A helix that mixes greasy and charged side chains sets a binder two jobs at once: cover the hydrocarbon, and give the neighboring charges either a partner or access to water. This site on a plasmid stabilization protein from Pseudomonadota poses that problem across a helical face and an adjoining strand, where leucine, isoleucine, valine and alanine lie among arginines and a few acids.

The target sequence: MRFRQLRGAIRDLDEALVHYARIHATLVRSLADEVGVARQRIGEQPDAWHPLGAGLRRYVLRRFPYTIIYRADPEEIVIVAYAHQRRRPGFWRNRLRTDE

The starting design, a 94-residue minibinder: SAEELKKIIKKFVEEIIDAIKSGDIDEEEIREAAWKLIEAIQKLGGENKALEANFLAAQIIVVLKKSKNKKSKNIIEKLIKKLERIVEDVIENQ

The predicted pose of the binder on its target:
């Protein structure tokens, strides 16, 4: 299963990594590992995670206050956001209009 | 294109080197250069390599902002070499 990250998702992940690196360097590795595991699980079973409607789903990280928002298209998984739980719900919806 | 990716990584590395030399760090400019690089890696080399590049770029930015002493410069140089190897691998598989 092929993955693609929207530009906003790339920025979300960079912001999270920089944030945790400022707290403690080992948290960067921990976050990176958990994101990698989450993406593997999403790729193996794209339809196993909580539906949000309109082909969108979410995967909640266990150790970090982030949720991966994604859309499972026929040939690829599109990562829409790495959403911090304190962000305004649905802040990422505008990204779907510019998905190209 | 592979030629575009070569230009993008060169520009990112130049931004880091210039920041080290000048002591003047424009974090927003450097992060935008990193995002362009990560997006280009994703387009040509896939999302796994882009994720790895994202992790490396974030580490470079944090170390760069922390200190410009000799130890930090060595760490940044090692991280840049890892990022360049990702790009080389992506280009070789075109």
């Amino acid at each position: 299963m092929r993955f693609r990250q929207l530009r906003g998702a790339i920025r979300d992940l960079d912001e999270a990594l920089v944030h945790y690196a400022r707290i403690h360097a080992t948290l960067v590795r921990s976050l990176a590992d958990e994101v990698g595991v989450a993406r593997q699980r999403i790729g193996e079973q794209p339809d196993a995670w909580h539906p949000l409607g309109a082909g969108l789903r979410r995967y909640v990280l266990r150790r970090f206050p982030y949720t991966i928002i994604y859309r499972a298209d026929p040939e690829e998984i599109v990562i829409v956001a790495y959403a911090h739980q304190r962000r305004r719900p649905g802040f990422w919806r505008n990204r779907l209009r510019t998905d190209e | 294109s592979a030629e575009e990716l070569k230009k993008i990584i060169k520009k990112f590395v130049e931004e880091i080197i210039d920041a080290i030399k000048s002591g003047d760090i424009d974090e927003e400019e450097i992060r935008e250069a990193a995002w362009k690089l990560i997006e280009a890696i994703q387009k040509l080399g896939g999302e796994n390599k882009a994720l790895e590049a994202n992790f490396l770029a974030a580490q470079i930015i944090v170390v760069l902002k922390k200190s410009k002493n000799k130890k930090s410069k060595n760490i940044i140089e090692k991280l840049i070499k890892k990022l360049e190897r990702i790009v080389e691998d992506v280009i070789e598989n075109q």

The binder meets the target with its second and third helices. Each mutant is made from the best design so far, the working design, and compared with it. All structures and binding outcomes here are computer predictions, not measurements.

## Mutant 1: A50R+L51E

Both substitutions fall in binder helix 3, where Ala50 grazes the target's Gln5 and Leu51 rests against the target's Arg39. With A50R+L51E, the predicted association deteriorates sharply.

The mutant cannot be placed reliably on the target, so there are no new contacts to read. Putting charges in place of two nonpolar side chains may make this patch costly to bury, but the blame cannot be divided between them. The starting design stays.

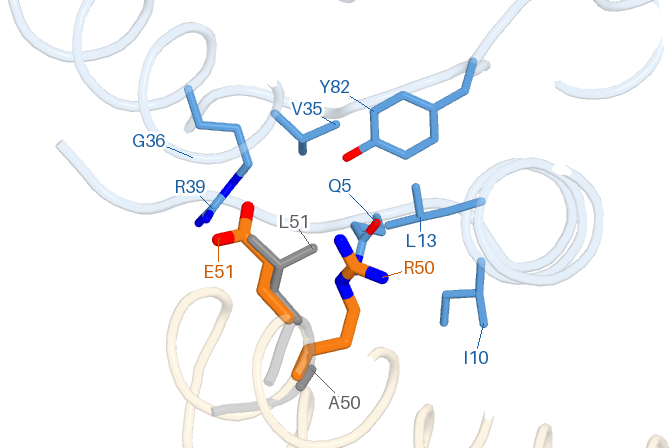
A50R+L51E laid onto the earlier pose, with old side chains in gray, new ones in orange, and target residues including Gln5, Leu13 and Arg39 in blue. Each close-up shows one of several predicted models, with close polar atoms joined by dashes; the text goes by what most predictions agree on, which may be fewer bonds.

## Mutant 2: N54H

The binder's Asn54, in helix 3, lies against the target's Leu13 and Leu17. It seems that N54H, placed in the working design, is inconsequential for predicted binding.

Histidine keeps both leucine contacts, reaches the target's Ile10, and hydrogen-bonds to the side chain and backbone of its Asp14. Meanwhile, the binder's Trp35 and Gln42 lose hydrogen bonds and its Ile38 leaves target Ile10. Gains and losses may cancel, and the substitution is set aside.

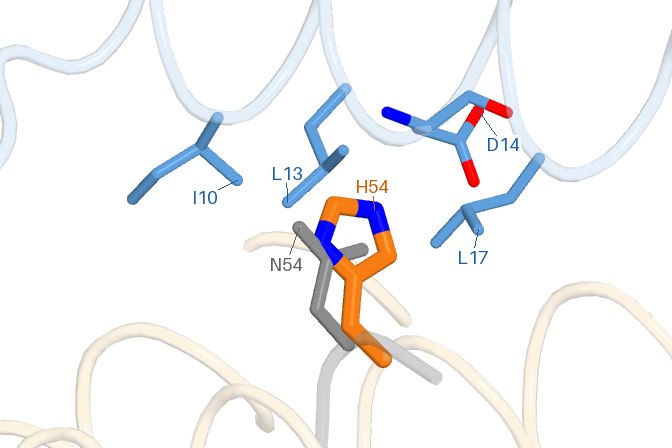
N54H beside target Ile10, Leu13, Asp14 and Leu17.

## Mutant 3: W35H+V62W

In binder helix 2, Trp35 lies over the target's Arg11 and Asp14, hydrogen-bonding to the latter. In helix 3, Val62 touches target Val18 and Ala21. When W35H+V62W is present, the binder's hold is expected to loosen.

No dependable bound structure emerges, and the pair is dropped. Histidine may cover too little of one patch, or tryptophan may crowd the other.

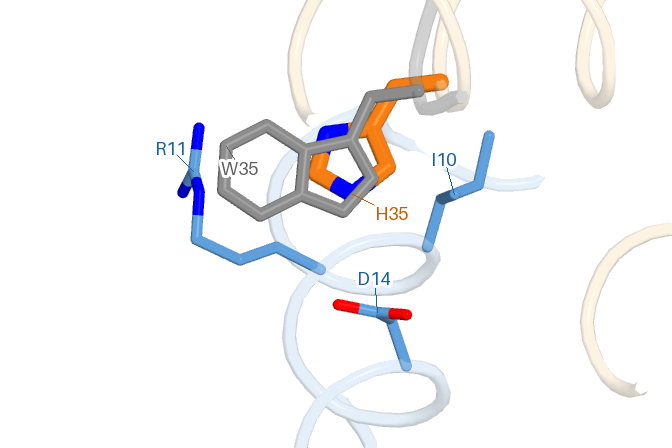
W35H with target Ile10, Arg11 and Asp14.

## Mutant 4: R31Q+A58I

Arg31 in binder helix 2 forms a salt bridge with the target's Asp14, while Ala58 in helix 3 sits against target Leu17. If R31Q+A58I is built in, the target is predicted to find the binder a far looser partner.

The modelled arrangement is too uncertain to inspect. Glutamine gives up a charge pair, and branched isoleucine may not fit where a methyl group did. Either could contribute, and neither is kept.

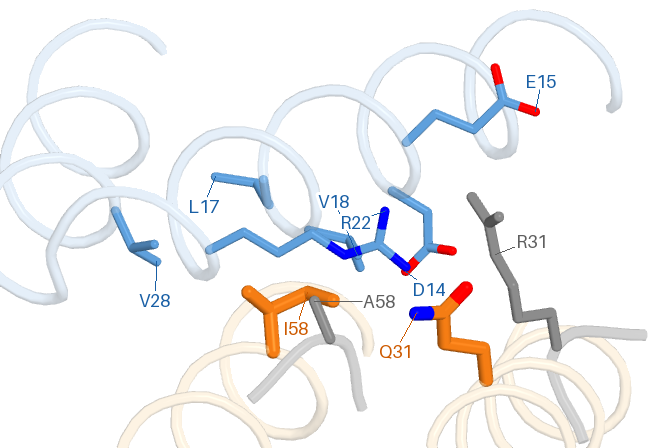
R31Q+A58I near target Asp14, Leu17, Val18 and Arg22.

## Mutant 5: N48K+V62L

Early in helix 3, the binder's Asn48 hydrogen-bonds to target Arg39, and farther along, its Val62 meets target Val18 and Ala21. N48K+V62L appears to impair computed binding.

Again the contacts cannot be trusted. Lysine would bring a positive charge toward an arginine, and leucine needs more room than valine, so both are plausible causes. The working design is unchanged.

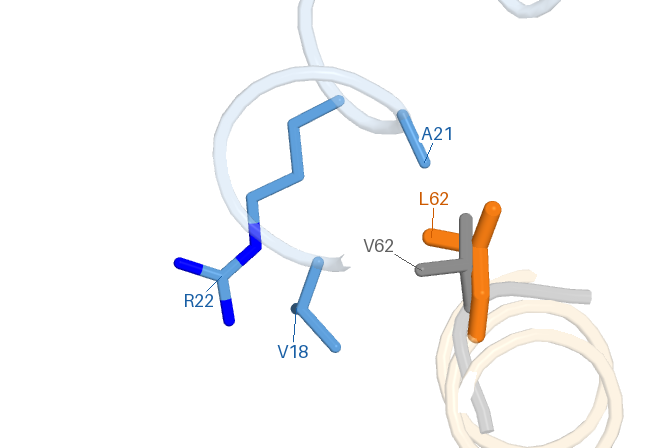
V62L with target Val18, Ala21 and Arg22.

## Mutant 6: K65E

Lys65, in binder helix 3, has no lasting contact with the target. In the K65E variant, predicted recognition of the target is greatly improved.

The new glutamate forms a salt bridge with the target's Arg22, and the binder's Asn54 gains a hydrogen bond to the backbone of target Ile10. Reversing the charge probably turns an unwelcome neighbor of the arginine into a partner. K65E joins the working design.

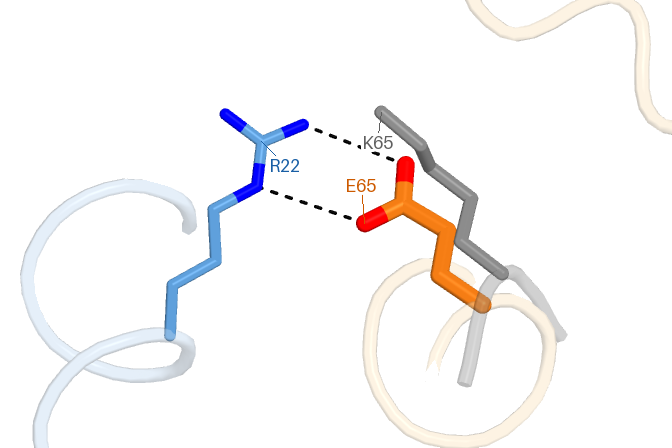
K65E and target Arg22.

## Mutant 7: Q42N

In the working design, Gln42 of helix 2 leans on the target's Arg4 and Gln5 and hydrogen-bonds to the Gln5 backbone. With Q42N, the modelled association deteriorates badly.

Asparagine has the same amide on a chain one carbon shorter, and it only brushes those residues. The binder's Asn48 and Asn54 also lose hydrogen bonds to the target. The amide apparently no longer reaches its partner on the strand, so glutamine stays.

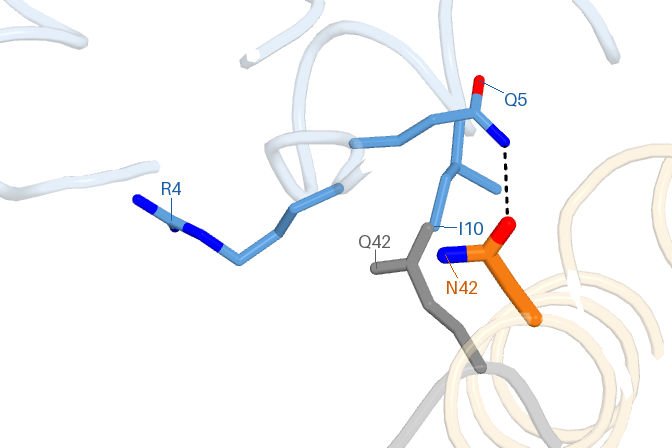
Q42N near target Arg4, Gln5 and Ile10.

## Mutant 8: L51E

The binder's Leu51, which rests on target Arg39, now changes alone. It seems that L51E is strongly unfavorable to predicted binding.

The glutamate does form a salt bridge with that arginine, but it also presses against the target's Leu13. Stripping water from a carboxylate in a partly greasy spot likely costs more than the ion pair returns. L51E is rejected, and it may account for much of the first mutant's loss too.

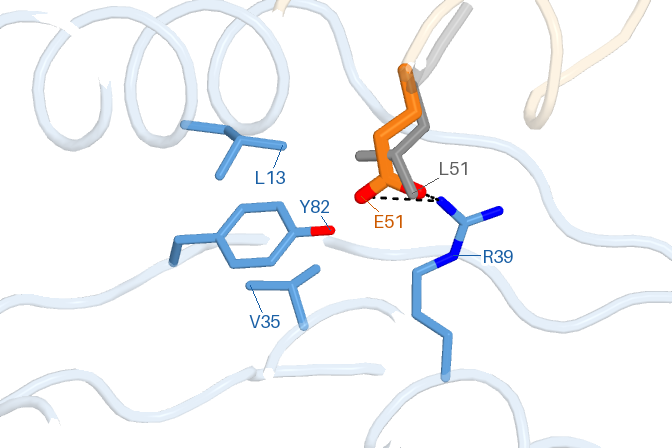
L51E among target Leu13, Val35, Arg39 and Tyr82.

## Mutant 9: E27D+E39Q

Two acids in binder helix 2 make salt bridges: Glu27 with the target's Arg22, and Glu39 with its Arg7, which it also lies against. With E27D+E39Q present, the binder's hold is expected to loosen greatly.

The shorter Asp27 has no stable partner, while Gln39 still touches and hydrogen-bonds to target Arg7 but carries no charge. The binder's Asn54 also loses its bond to the target backbone. The missing ion pairs are the likely cause, in unknown proportion, and both glutamates stay.

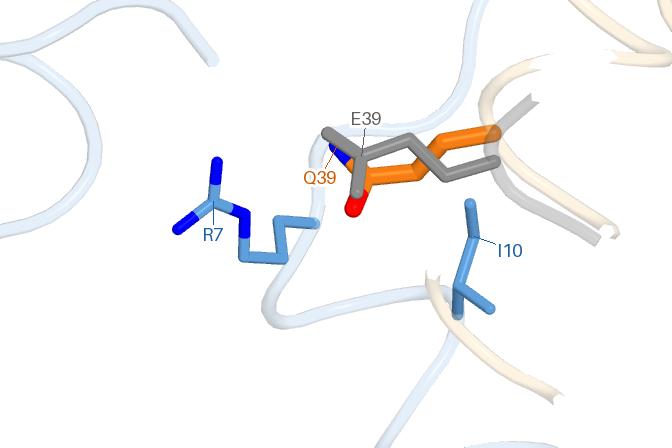
E39Q with target Arg7 and Ile10.

## Mutant 10: A58K

The binder's Ala58 sets its methyl group against target Leu17. If A58K is introduced, the binder is predicted to become a much looser partner.

No convincing complex results. A long, charged side chain probably suits this close, nonpolar contact poorly. Together with the earlier mutant containing isoleucine here, this suggests that space is limited. Alanine is retained.

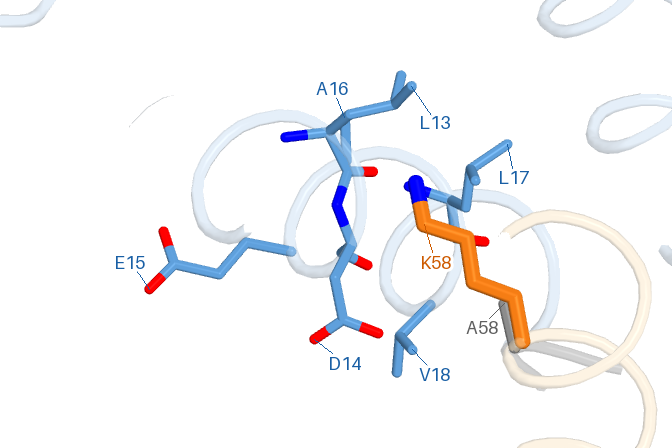
A58K laid onto the earlier pose, near target Leu13, Asp14, Leu17 and Val18.

## Mutant 11: N54H

This substitution returns in a binder carrying K65E, where Asn54 touches the target's Leu13, Asp14 and Leu17 and hydrogen-bonds to its Ile10 backbone. Here N54H appears to improve predicted binding, and it is carried forward.

Histidine lies against target Ile10, Leu13 and Leu17 and hydrogen-bonds to target Gln5. The binder's Trp35 and Glu39 now reach target Ile10 and its Arg31 reaches target Val18, although binder residues 47, 48 and 51 give up contacts. The ring may fill this space better. Since it made no difference earlier, its value evidently depends on the rest of the binder.

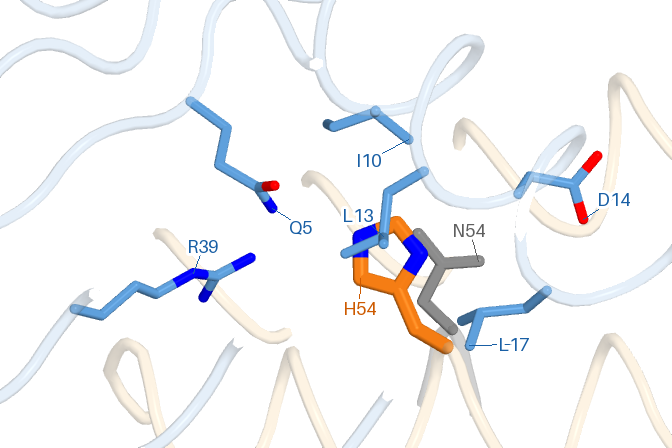
N54H with target Gln5, Ile10, Leu13, Asp14 and Leu17.

## Mutant 12: W35F+E47P

The binder's Trp35 covers target Ile10, Arg11 and Asp14, with a hydrogen bond to the last. Its Glu47, at the start of helix 3, touches target Phe3 and pairs with target Arg39. In the W35F+E47P variant, computed recognition is improved, and both substitutions are kept.

Phenylalanine loses the hydrogen bond but extends the packing to target Arg7. Proline stays on target Phe3 and accepts a backbone hydrogen bond from Arg39. The binder also gains a salt bridge from Glu32 to target Arg7 and a hydrogen bond from Gln42 to the target's Phe3 backbone. Proline often suits a helix's first turn and may steady it, but either substitution could supply the gain.

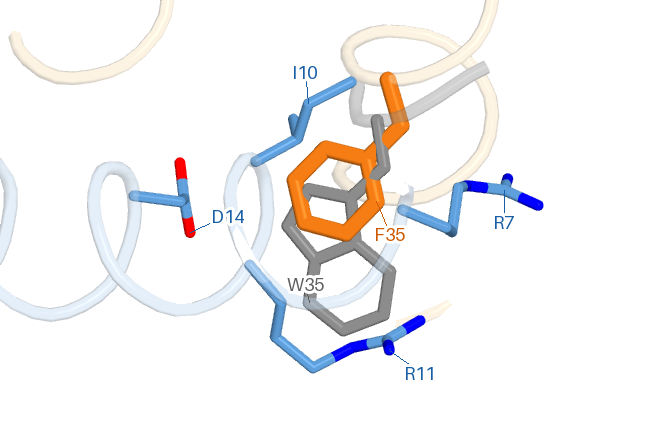
W35F with target Arg7, Ile10, Arg11 and Asp14.

## Mutant 13: F55L

Phe55 in binder helix 3 now nestles against the target's Val28, Arg29 and Ala32. With F55L, the predicted association improves.

Leucine touches the same residues, and the only other change brings the binder's Arg31 near the like-charged target Arg11. The contacts do not explain the gain, though a smaller hydrophobic group may simply fit more comfortably. F55L enters the working design.

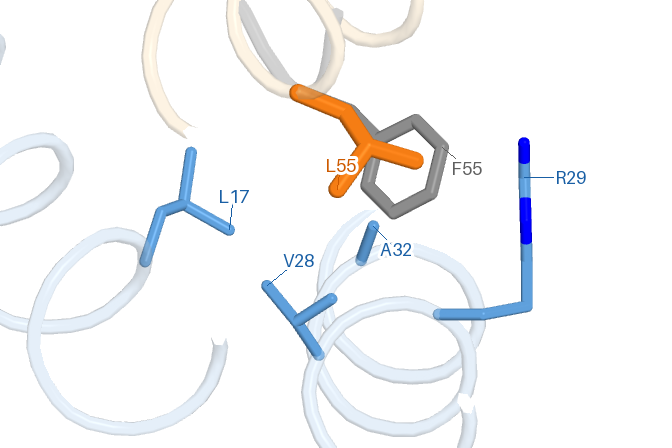
F55L among target Leu17, Val28, Arg29 and Ala32.

## Mutant 14: Q42D+G46A

The binder's Gln42 hydrogen-bonds to the target's Gln5 and Phe3 backbone. Gly46, in the loop between binder helices 2 and 3, makes no consistent contact. It seems that Q42D+G46A is favorable to predicted binding, so the pair is adopted.

Aspartate keeps a hydrogen bond to target Gln5, and alanine still has no regular partner. Among other shifts, binder Glu27 regains its bridge to target Arg22 and binder Ile38 returns to target Ile10, while binder Glu32 loses its bridge.

Aspartate is as short as the asparagine that fared badly, so length alone cannot govern position 42. Its charge may suit this arginine-rich surface, alanine may stiffen the loop, or the intervening substitutions may have changed what the position needs.

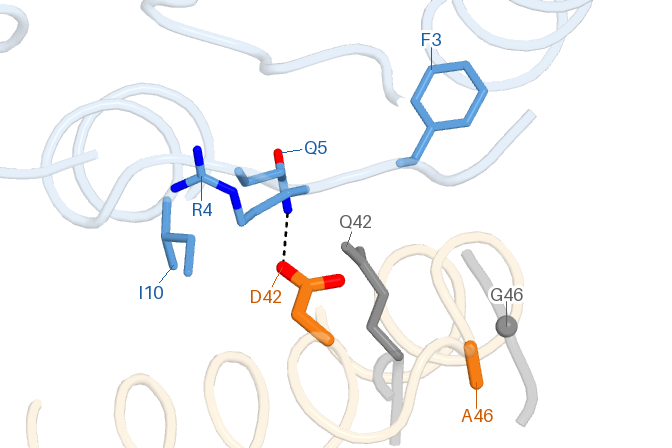
Q42D+G46A near target Phe3, Arg4, Gln5 and Ile10.

## Mutant 15: R31Q+F35V

The binder's Arg31 pairs with target Asp14 and touches target Val18, but sits close to the target's positive Arg22. Binder Phe35 covers target Arg7, Ile10 and Arg11. With R31Q+F35V in place, the binder's grip is expected to stay about the same.

Valine keeps the phenylalanine's partners, while glutamine only skims target Asp14 and Val18. Relief from repulsion may offset the lost salt bridge. This hints that A58I was the larger problem in mutant 4, although the background differs. The pair is not adopted.

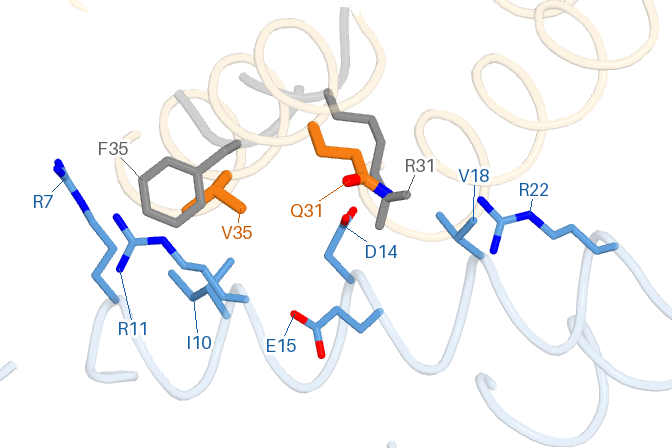
R31Q+F35V with target Arg7, Ile10, Arg11, Asp14, Val18 and Arg22.

## Mutant 16: N48L

By now the binder's Asn48 makes only glancing contact with target Arg39. If N48L is engineered in, the target is predicted to find the binder an essentially unchanged partner.

Leucine likewise just grazes the arginine, and the binder's Asp42 moves its hydrogen bond to the backbone of target Gln5. Position 48 is probably too peripheral here for this exchange to matter, and asparagine stays.

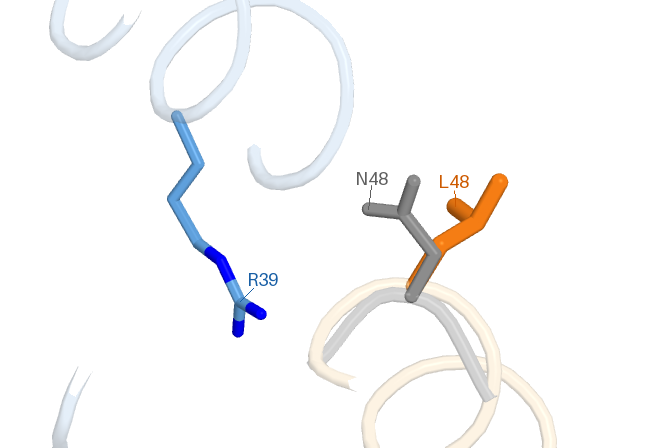
N48L and target Arg39.

## What this target wants

The best design comes from mutant 14 and carries W35F+Q42D+G46A+E47P+N54H+F55L+K65E. It is predicted to bind far better than the start, with a confidently modelled interface.

Its sequence: SAEELKKIIKKFVEEIIDAIKSGDIDEEEIREAAFKLIEAIDKLGAPNKALEAHLLAAQIIVVLEKSKNKKSKNIIEKLIKKLERIVEDVIENQ

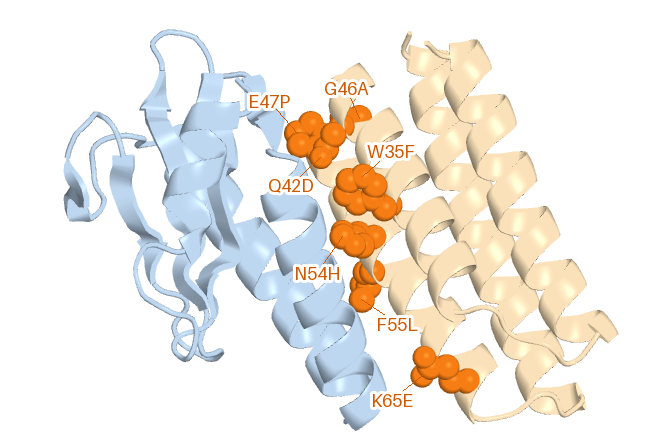
The final complex, with the target in pale blue, the binder in pale orange, and side chains that differ from the start as orange spheres.

The predictions favor a compact, mostly nonpolar center on binder helix 3. Leu51 meets target Val35, Leu55 meets target Val28 and Ala32, little Ala58 meets target Leu17 and Val18, and Val62 meets target Ala21. Among them, the binder's His54 combines packing on target Ile10, Leu13 and Leu17 with a hydrogen bond to target Asp14. From helix 2, Ile38 and a hydrophobic residue at 35 help cover target Ile10.

Around that center, the predictions favor acids facing the target's arginines: Glu27 and Glu65 toward Arg22, Glu39 toward Arg7, and the untested Glu52 toward Arg29. At the strand, the favored design offers target Gln5 a hydrogen-bond partner at binder position 42, and target Phe3 a proline at 47.

They disfavor charge at binder positions 51 and 58, even when a salt bridge is on offer, and the combined loss of the ion pairs at 27 and 39. Extra bulk at 58 or 62 also looks risky, although larger residues at 62 were only tried alongside other substitutions.